# A nanobody against the ASCH domain-containing protein of Cuspidothrix issatschenkoi

## The covered surface

The binder covered a patch of this ASCH domain-containing protein where strands lie beside a helix. Hydrophobic side chains from both formed the middle of the patch, and lysines, aspartates and asparagines lined its rim.

Target sequence: MPENILILSIKPKYAEMILSGQKKVELRRVRTRLKDGDLVLVYVSSPTKALVATFEVDNIIQNEIQAKPKDINDFWKVIKNIAGISCNEYKTYYDTASTIVAIFIKNVNKLHNPIELETLRDKIPRFHPPQSYRYLKHNEFQLFESLIQDKSLISSNKK

Starting nanobody (VHH): QVQLVESGGGLVQAGGSLRLSCAASGRIRSMPIVGWFRQAPGKERDIVAAIALKFDDTYYADSVKGRFTISRDNAKNTVYLQMNSLKPEDTAVYYCNAYPLGGSPFGGGNSWGQGTQVTVSS

Predicted complex (target, then binder):
Amino acid sequence: MPENILILSIKPKYAEMILSGQKKVELRRVRTRLKDGDLVLVYVSSPTKALVATFEVDNIIQNEIQAKPKDINDFWKVIKNIAGISCNEYKTYYDTASTIVAIFIKNVNKLHNPIELETLRDKIPRFHPPQSYRYLKHNEFQLFESLIQDKSLISSNKK
Amino acid sequence: QVQLVESGGGLVQAGGSLRLSCAASGRIRSMPIVGWFRQAPGKERDIVAAIALKFDDTYYADSVKGRFTISRDNAKNTVYLQMNSLKPEDTAVYYCNAYPLGGSPFGGGNSWGQGTQVTVSS
């Protein structure tokens, strides 16, 4: 059982890139408690409004941006082919940020049937979609796990 | 904690080849990214090549693309930089570094090793 379970809100474009394997790192600006082997539930924001996949944290980098601008530019050079964003998006995202968080993705598991927001609200007491992300309590995750396994087959992710 | 040590530098004539080694004290597969950097006298340290170890995705600086190849050997816990068709402008101290093992792609100076000198004579 992972130490942390996080539900992450991602825009449809970037979620599609995670599912295709084009995006192998998720970039954030706020520190997390995530560690290697932790589980992330992918909630796709409007207009999709559904849980579509899970992935495991392969590794995580969390550093202060107070370092020289060259270091942010050098990091971009390393991740540009796997970040699933443009150079301009990266620069804009980190222009005023104080922290860089890079979540490396493995074991993407696409749900056979996406679980729409209406179903989540119906089956999970007081469910609210994350604005950015939030952690799941153990009992809340058990409900997600039941929904994922009910009638739907989780697609095997080709490695 | 995993530590990284550079080796394989030396003096070589232009057009020659060298292979640099970045040896780790532990498993390199636990590191998401390993990079080679270089610093010529009076210049800033620049990234030369990098490998995202889990995906085998690579980056090369334009100045070395087609001439340098980054690779790894998991059994030896080593990342290599094969440098072919060397030019005098490749003369620099070469460093390897990794994330998150005390190295920082964001340049926190105390994370750098001694490096290995590469000198390319014309």

All structures and outcomes here were computed, and none was tested experimentally. Numbering is sequential along each chain and follows no antibody scheme.

At the start, the binder's CDR1 loop laid P32 and I33 against target F104. CDR2 spanned target D58, K24, I82, V78 and K77, while CDR3 reached target I61, N63 and F75. Framework residue D46 formed a salt bridge with target K70. In each round, a script made substitutions in the best binder so far, called the incumbent, and the variant was compared with it.

## CDR3 and the helical face

Round 1 tried S30N/F55I/F106G/G107A, and the prediction, in a word, was worse. The variant could not be placed reliably on the target. In the incumbent, F106 had nestled among target N63, I72, F75 and I100. Glycine removed that ring entirely, a plausible cost, although the other substitutions may have contributed.

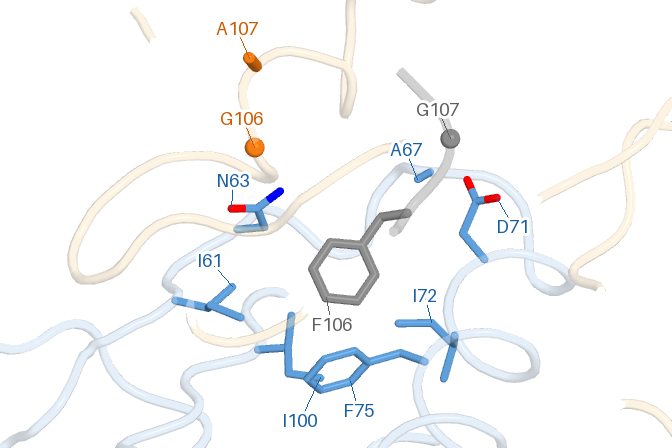
F106G/G107A laid onto the earlier pose near target N63, I72, F75 and I100, with old side chains gray, new ones orange and target residues blue. Here and below, any dashes link polar atoms that lie close in one sampled model; only those that persist from model to model count as bonds in the text.

In round 2, the I33Y/F106R/G107H variant was predicted to bind worse, and its pose was uncertain. Binder I33 had rested on target V78 and F104. Tyrosine may have crowded that spot, while arginine at 106 would have brought a charge to a largely nonpolar site.

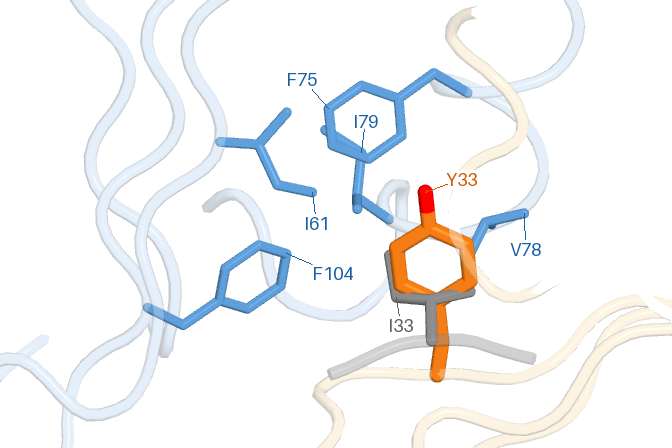
I33Y with target I61, F75, V78, I79 and F104.

When round 3 put A50D/D57S/G107Y into the binder, predicted affinity fell sharply. Binder A50 had contacted target V78, and binder D57 had lain against target I82. No dependable pose emerged, but burying an aspartate against valine would strip water from a charge without offering it a partner.

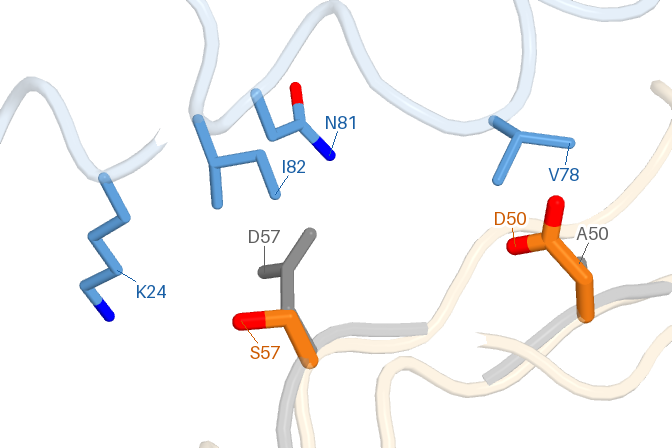
D57S/A50D laid onto the earlier pose near target K24, V78, N81 and I82.

Round 4's I33V/F106L/G107L was worth a look because it impaired modelled binding with only nonpolar replacements. Valine and leucine are smaller than the binder's original I33 and F106, so shape may have mattered as well as hydrophobicity. The pose was again unresolved, and the starting design remained the incumbent.

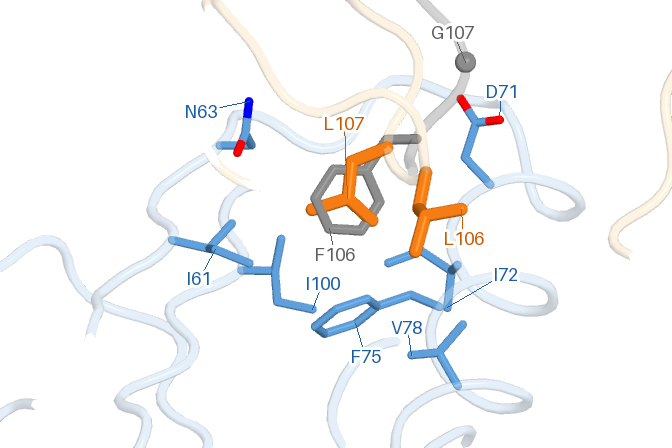
F106L/G107L with target N63, D71, I72, F75 and I100.

Round 5 brought P100G/L101K/P105F/G108S, and the computed verdict was better. The immediate contacts did not explain why. Binder P105 had leaned on target F75, whereas F105 only grazed target N63, and neither K101 nor S108 held a steady contact. Removing two prolines may have let CDR3 settle differently. This variant became the incumbent.

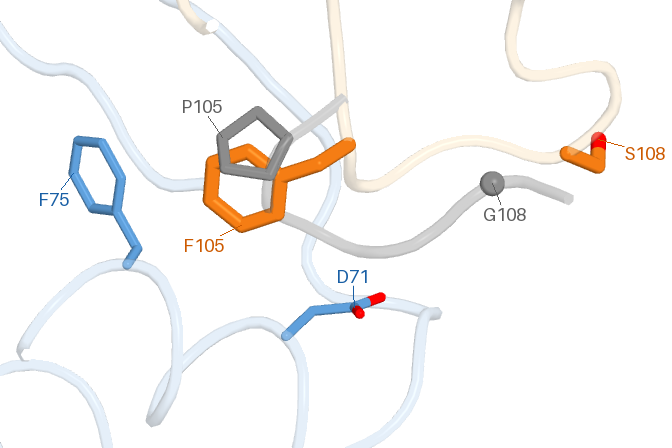
P105F/G108S with target D71 and F75.

For round 6's G107S variant, the interface was predicted to bind better, and the serine was kept. Neither it nor the glycine touched the target steadily, but their neighbours rearranged. Binder K101 gained a salt bridge to target D36 and binder F105 reached target I100, while binder F106 left target F75 and I100. The serine probably acted through the shape of the loop.

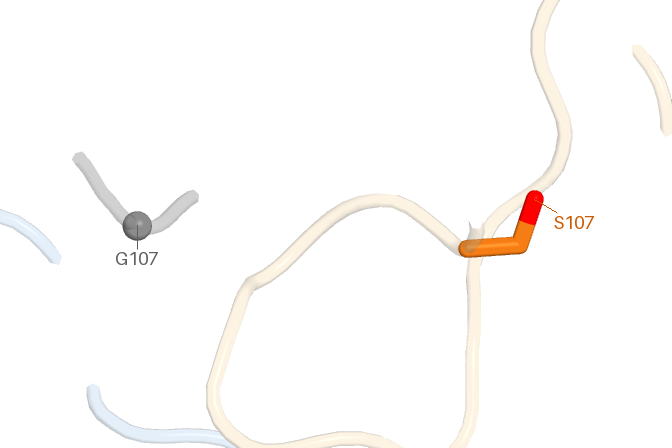
G107S, with the old binder laid onto the new pose and no target residue close enough to draw.

With F55E/K101W/F105L in round 7, expected affinity fell. Binder F105 had sat among target N63, D71, F75 and I100, but leucine made no lasting contact and the pose shifted. Binder W101 gave up the salt bridge to target D36. A new one between binder E55 and target K24 evidently did not compensate, nor did the return of binder F106 to target F75 and I100.

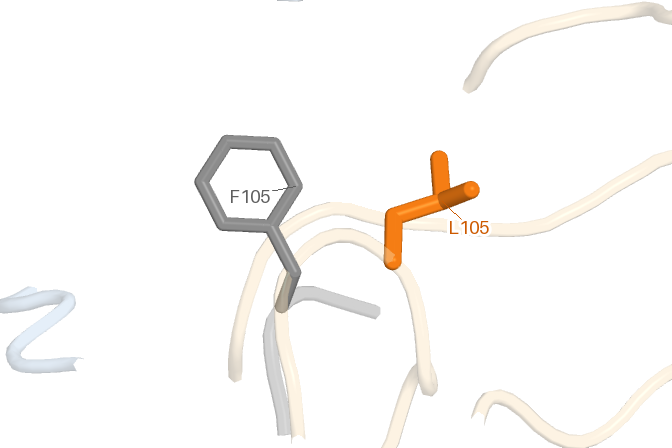
F105L, with the old binder laid onto the new pose and no target residue within drawing range.

## CDR2 and the neighbouring rim

Round 8's S30D/Y59L/G100Y deserved attention because it greatly impaired predicted binding. Binder Y59 had lain along target K77, a pairing that suits a flat ring and lysine's long hydrocarbon stem. In the shifted pose, leucine met target N81 instead. Binder position 30 lost its backbone hydrogen bond to target N59, and the framework salt bridge to target K70 broke.

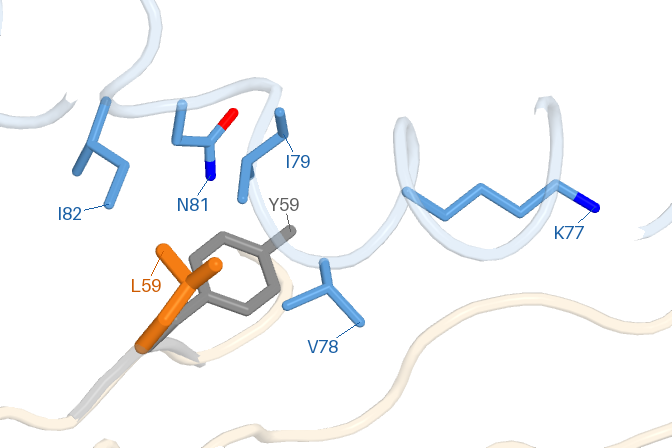
Y59L, with the old binder laid onto the new pose near target K77, V78, N81 and I82.

Summed up in a word, the prediction for I28L/A52V/K54R in round 9 was better. Binder A52 had only brushed target I82, whereas valine reached both I82 and F104, plausibly filling a hydrophobic gap. Binder R54 preserved the salt bridge to target D58 and lay against target K106 despite their like charges. Binder L28 made no steady contact. All three were carried forward, their separate contributions unknown.

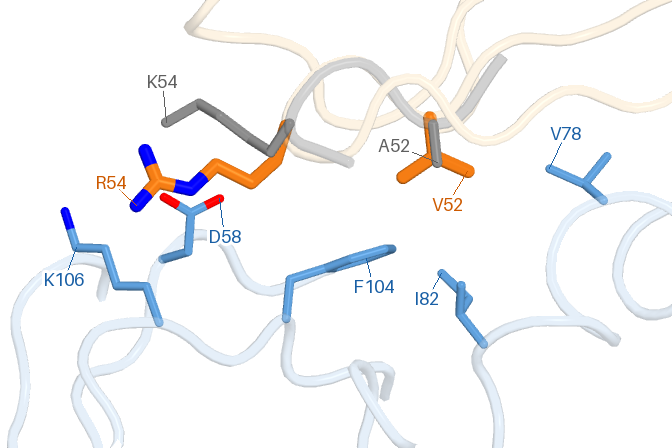
K54R/A52V with target D58, V78, I82, F104 and K106.

The M31L variant of round 10 was predicted to bind about the same. Both residues merely skimmed target N59, so exchanging similar hydrophobic side chains changed little there. Binder S30 recovered a backbone hydrogen bond to target N59, lost in round 9, without evident benefit. The incumbent kept M31.

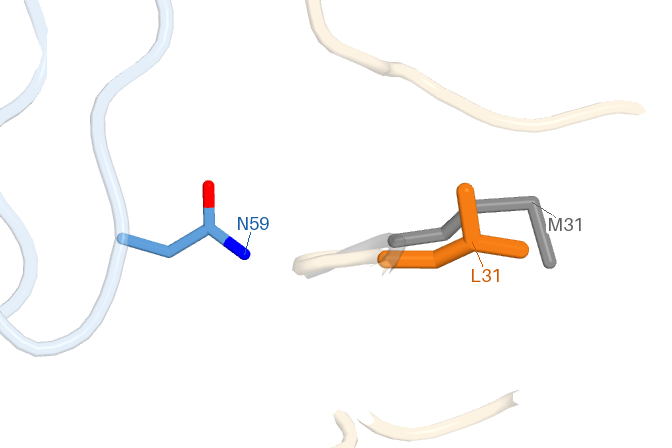
M31L beside target N59.

When Y59L/G100F/F106L went into the binder in round 11, computed affinity dropped steeply. Binder L59 still touched target K77 and V78, F100 found no steady partner, and K101 lost a hydrogen bond to target N59. These modest changes did not explain so large a drop. As in round 8, losing the tyrosine and adding bulk at 100 could not be separated.

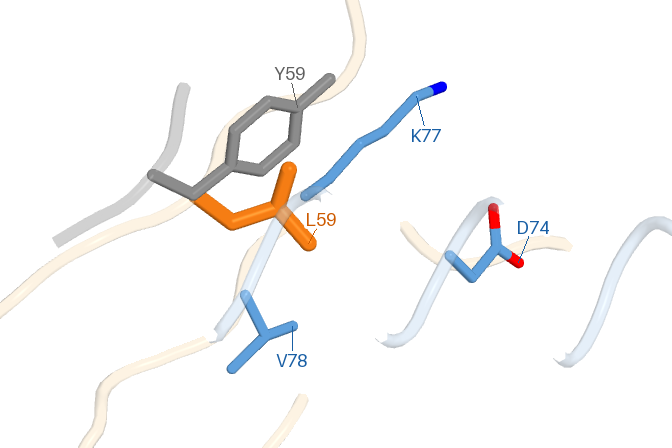
Y59L with target D74, K77 and V78.

F55G/Y59W/F106W, in round 12, was worth examining because it severely weakened modelled binding. Glycine surrendered most of binder F55's contact with target K24 and I82, and binder V52 parted from target F104. Binder W59 stayed against target K77, while W106 found no stable contact. Larger rings apparently could not make up for the packing lost around CDR2.

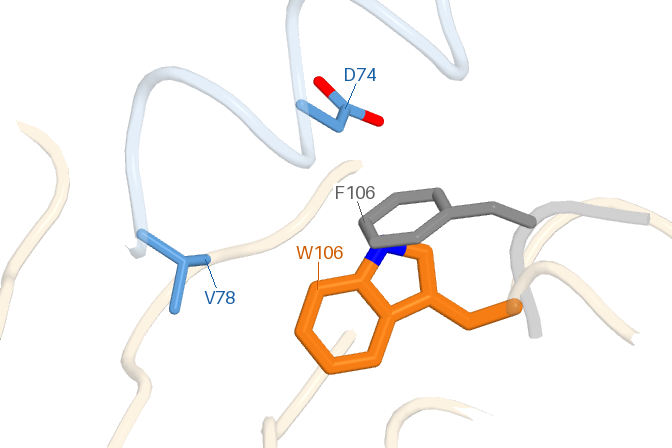
F106W, with the old binder laid onto the new pose near target D74 and V78.

## The strand edge and the base of CDR3

Round 13 tried Y99G, and the one-word prediction was neutral. Binder Y99 had covered target I61 and F75, whereas glycine scarcely reached I61. The ring therefore seemed dispensable, although a restored backbone hydrogen bond from binder S30 to target N59 may have offset its loss. The substitution was not kept.

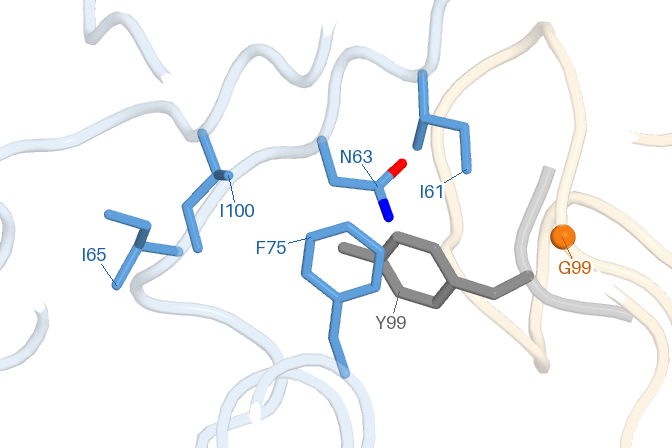
Y99G with target I61, N63, I65, F75 and I100.

For R29N in round 14, the modelled interface bound much as before. Arginine and asparagine each made only glancing contact with target N59, suggesting that a positive charge there mattered little. Binder K101 lost its hydrogen bond to target N59 at no clear cost, and the incumbent stood.

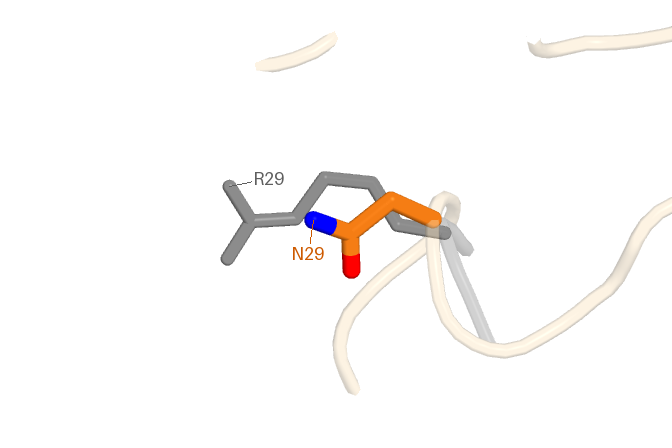
R29N, with no target residue near enough to draw.

Putting R54Y/Y59L/Y99L into the binder in round 15 lowered predicted affinity greatly. Binder Y54 traded the salt bridge with target D58 for a hydrogen bond to target N107, and framework D46 switched from target K70 to K77. Binder L99 preserved the contacts with target I61 and F75. Since that position had tolerated even glycine, the CDR2 substitutions were the likelier causes.

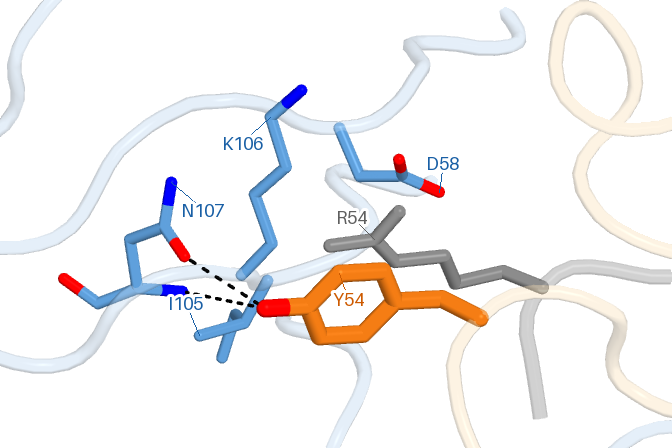
R54Y with target D58, I105, K106 and N107.

Round 16's P32L/Y59F/Y99S/F106S merited a look because it impaired expected binding while preserving many contacts. Binder L32 still met target N59, I61 and F104, and binder F59 still met target K77. However, binder S99 no longer reached target F75, and binder I33 slipped off target F104. Looser central packing was a possible cause, but no single substitution could be blamed.

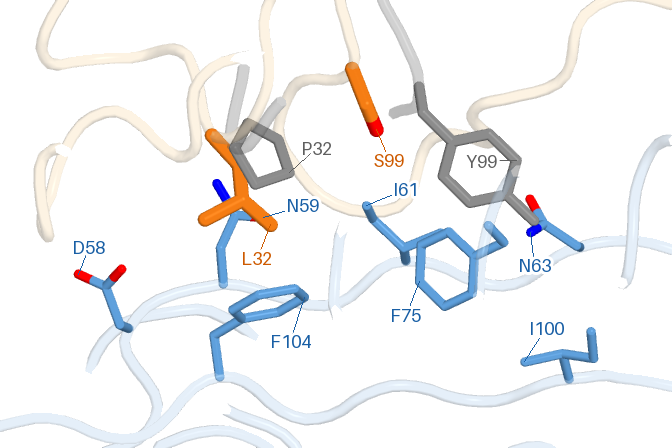
P32L/Y99S with target N59, I61, F75 and F104.

The computed verdict on F55M/Y99I/G100S/K101E in round 17 was neutral. Flexible, nonpolar M55 lay against target K24, F104 and I105, and binder I99 held target I61 and F75. Reversing the charge at 101 removed the salt bridge to target D36, so either that bridge contributed little or the other changes balanced its loss. The incumbent was retained.

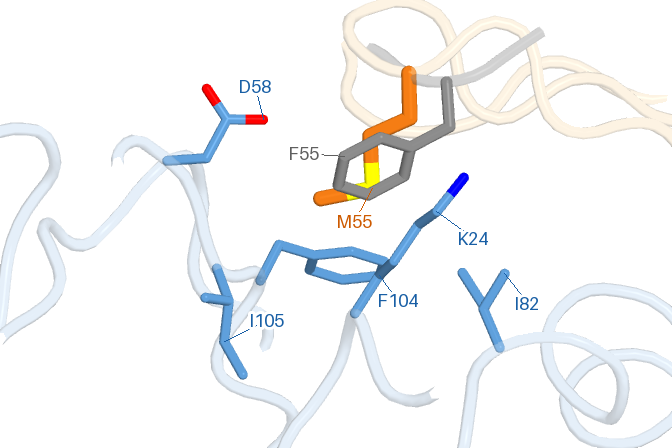
F55M with target K24, D58, I82, F104 and I105.

In round 18, the R29L/Y99P/N110D variant was predicted to bind better and became the incumbent. Binder L29 made a backbone hydrogen bond to target N59, binder P99 stayed on target I61, and D110 had no steady contact. Elsewhere, binder S107 and S108 gained backbone hydrogen bonds to target D71, and binder F105 reached target I61. Proline may have braced CDR3, though its effect was not isolated.

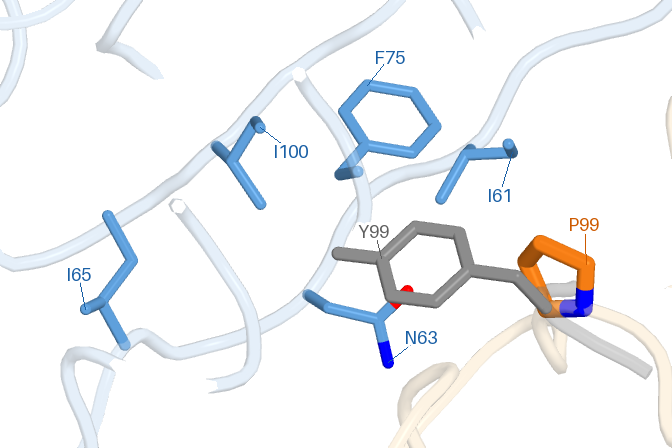
Y99P with target I61, N63, I65, F75 and I100.

## The whole interface

The round 18 design was the best overall and was predicted to bind far better than the start. It carried I28L/R29L/A52V/K54R/Y99P/P100G/L101K/P105F/G107S/G108S/N110D, accumulated in rounds 5, 6, 9 and 18.

Final sequence: QVQLVESGGGLVQAGGSLRLSCAASGRLLSMPIVGWFRQAPGKERDIVAAIVLRFDDTYYADSVKGRFTISRDNAKNTVYLQMNSLKPEDTAVYYCNAPGKGGSFFSSGDSWGQGTQVTVSS

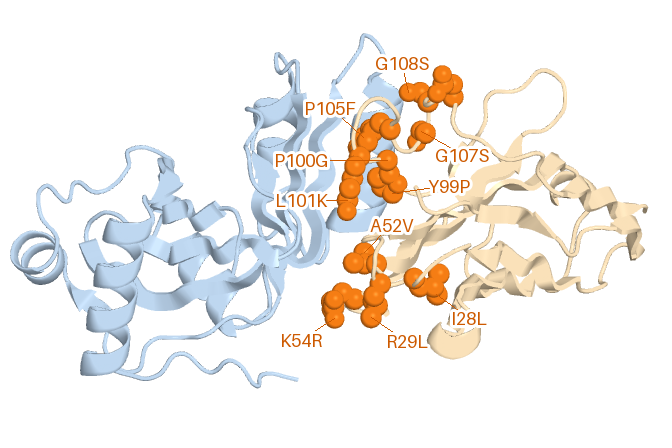
The whole final complex, with the target pale blue, the binder pale orange and side chains that differ from the start as orange spheres.

The predictions favored hydrophobic cover across the middle of the site. In the final model, binder F105 lay against target I61, F75 and I100, and binder F106 against target D74, F75 and V78. The binder's smaller P32, I33, A50 and V52 covered the area around target V78, I82 and F104.

At the rim, they favored tyrosine at binder position 59 against target K77, a positive residue at 54 facing target D58, and a sizeable nonpolar residue at 55, either phenylalanine or apparently methionine. Framework D46 paired with target K70, while the bridge from binder K101 to target D36 looked less essential.

Within CDR3, they favored small residues around the aromatic pair: glycine or perhaps serine at 100, and serines at 107 and 108, which ultimately hydrogen-bonded to the acidic patch of target D71 and D74. G107S was the only substitution shown to improve the prediction on its own. Binder positions 29, 31 and 99 tolerated change.

The predictions disfavored every variant that replaced binder I33, Y59, F105 or F106, put aspartate at 50, or put an aromatic ring at 100. Those substitutions always came with others, so they are cautions rather than isolated effects. The most persistent patterns were the losses that accompanied replacing F106 or Y59, making these the first side chains to preserve.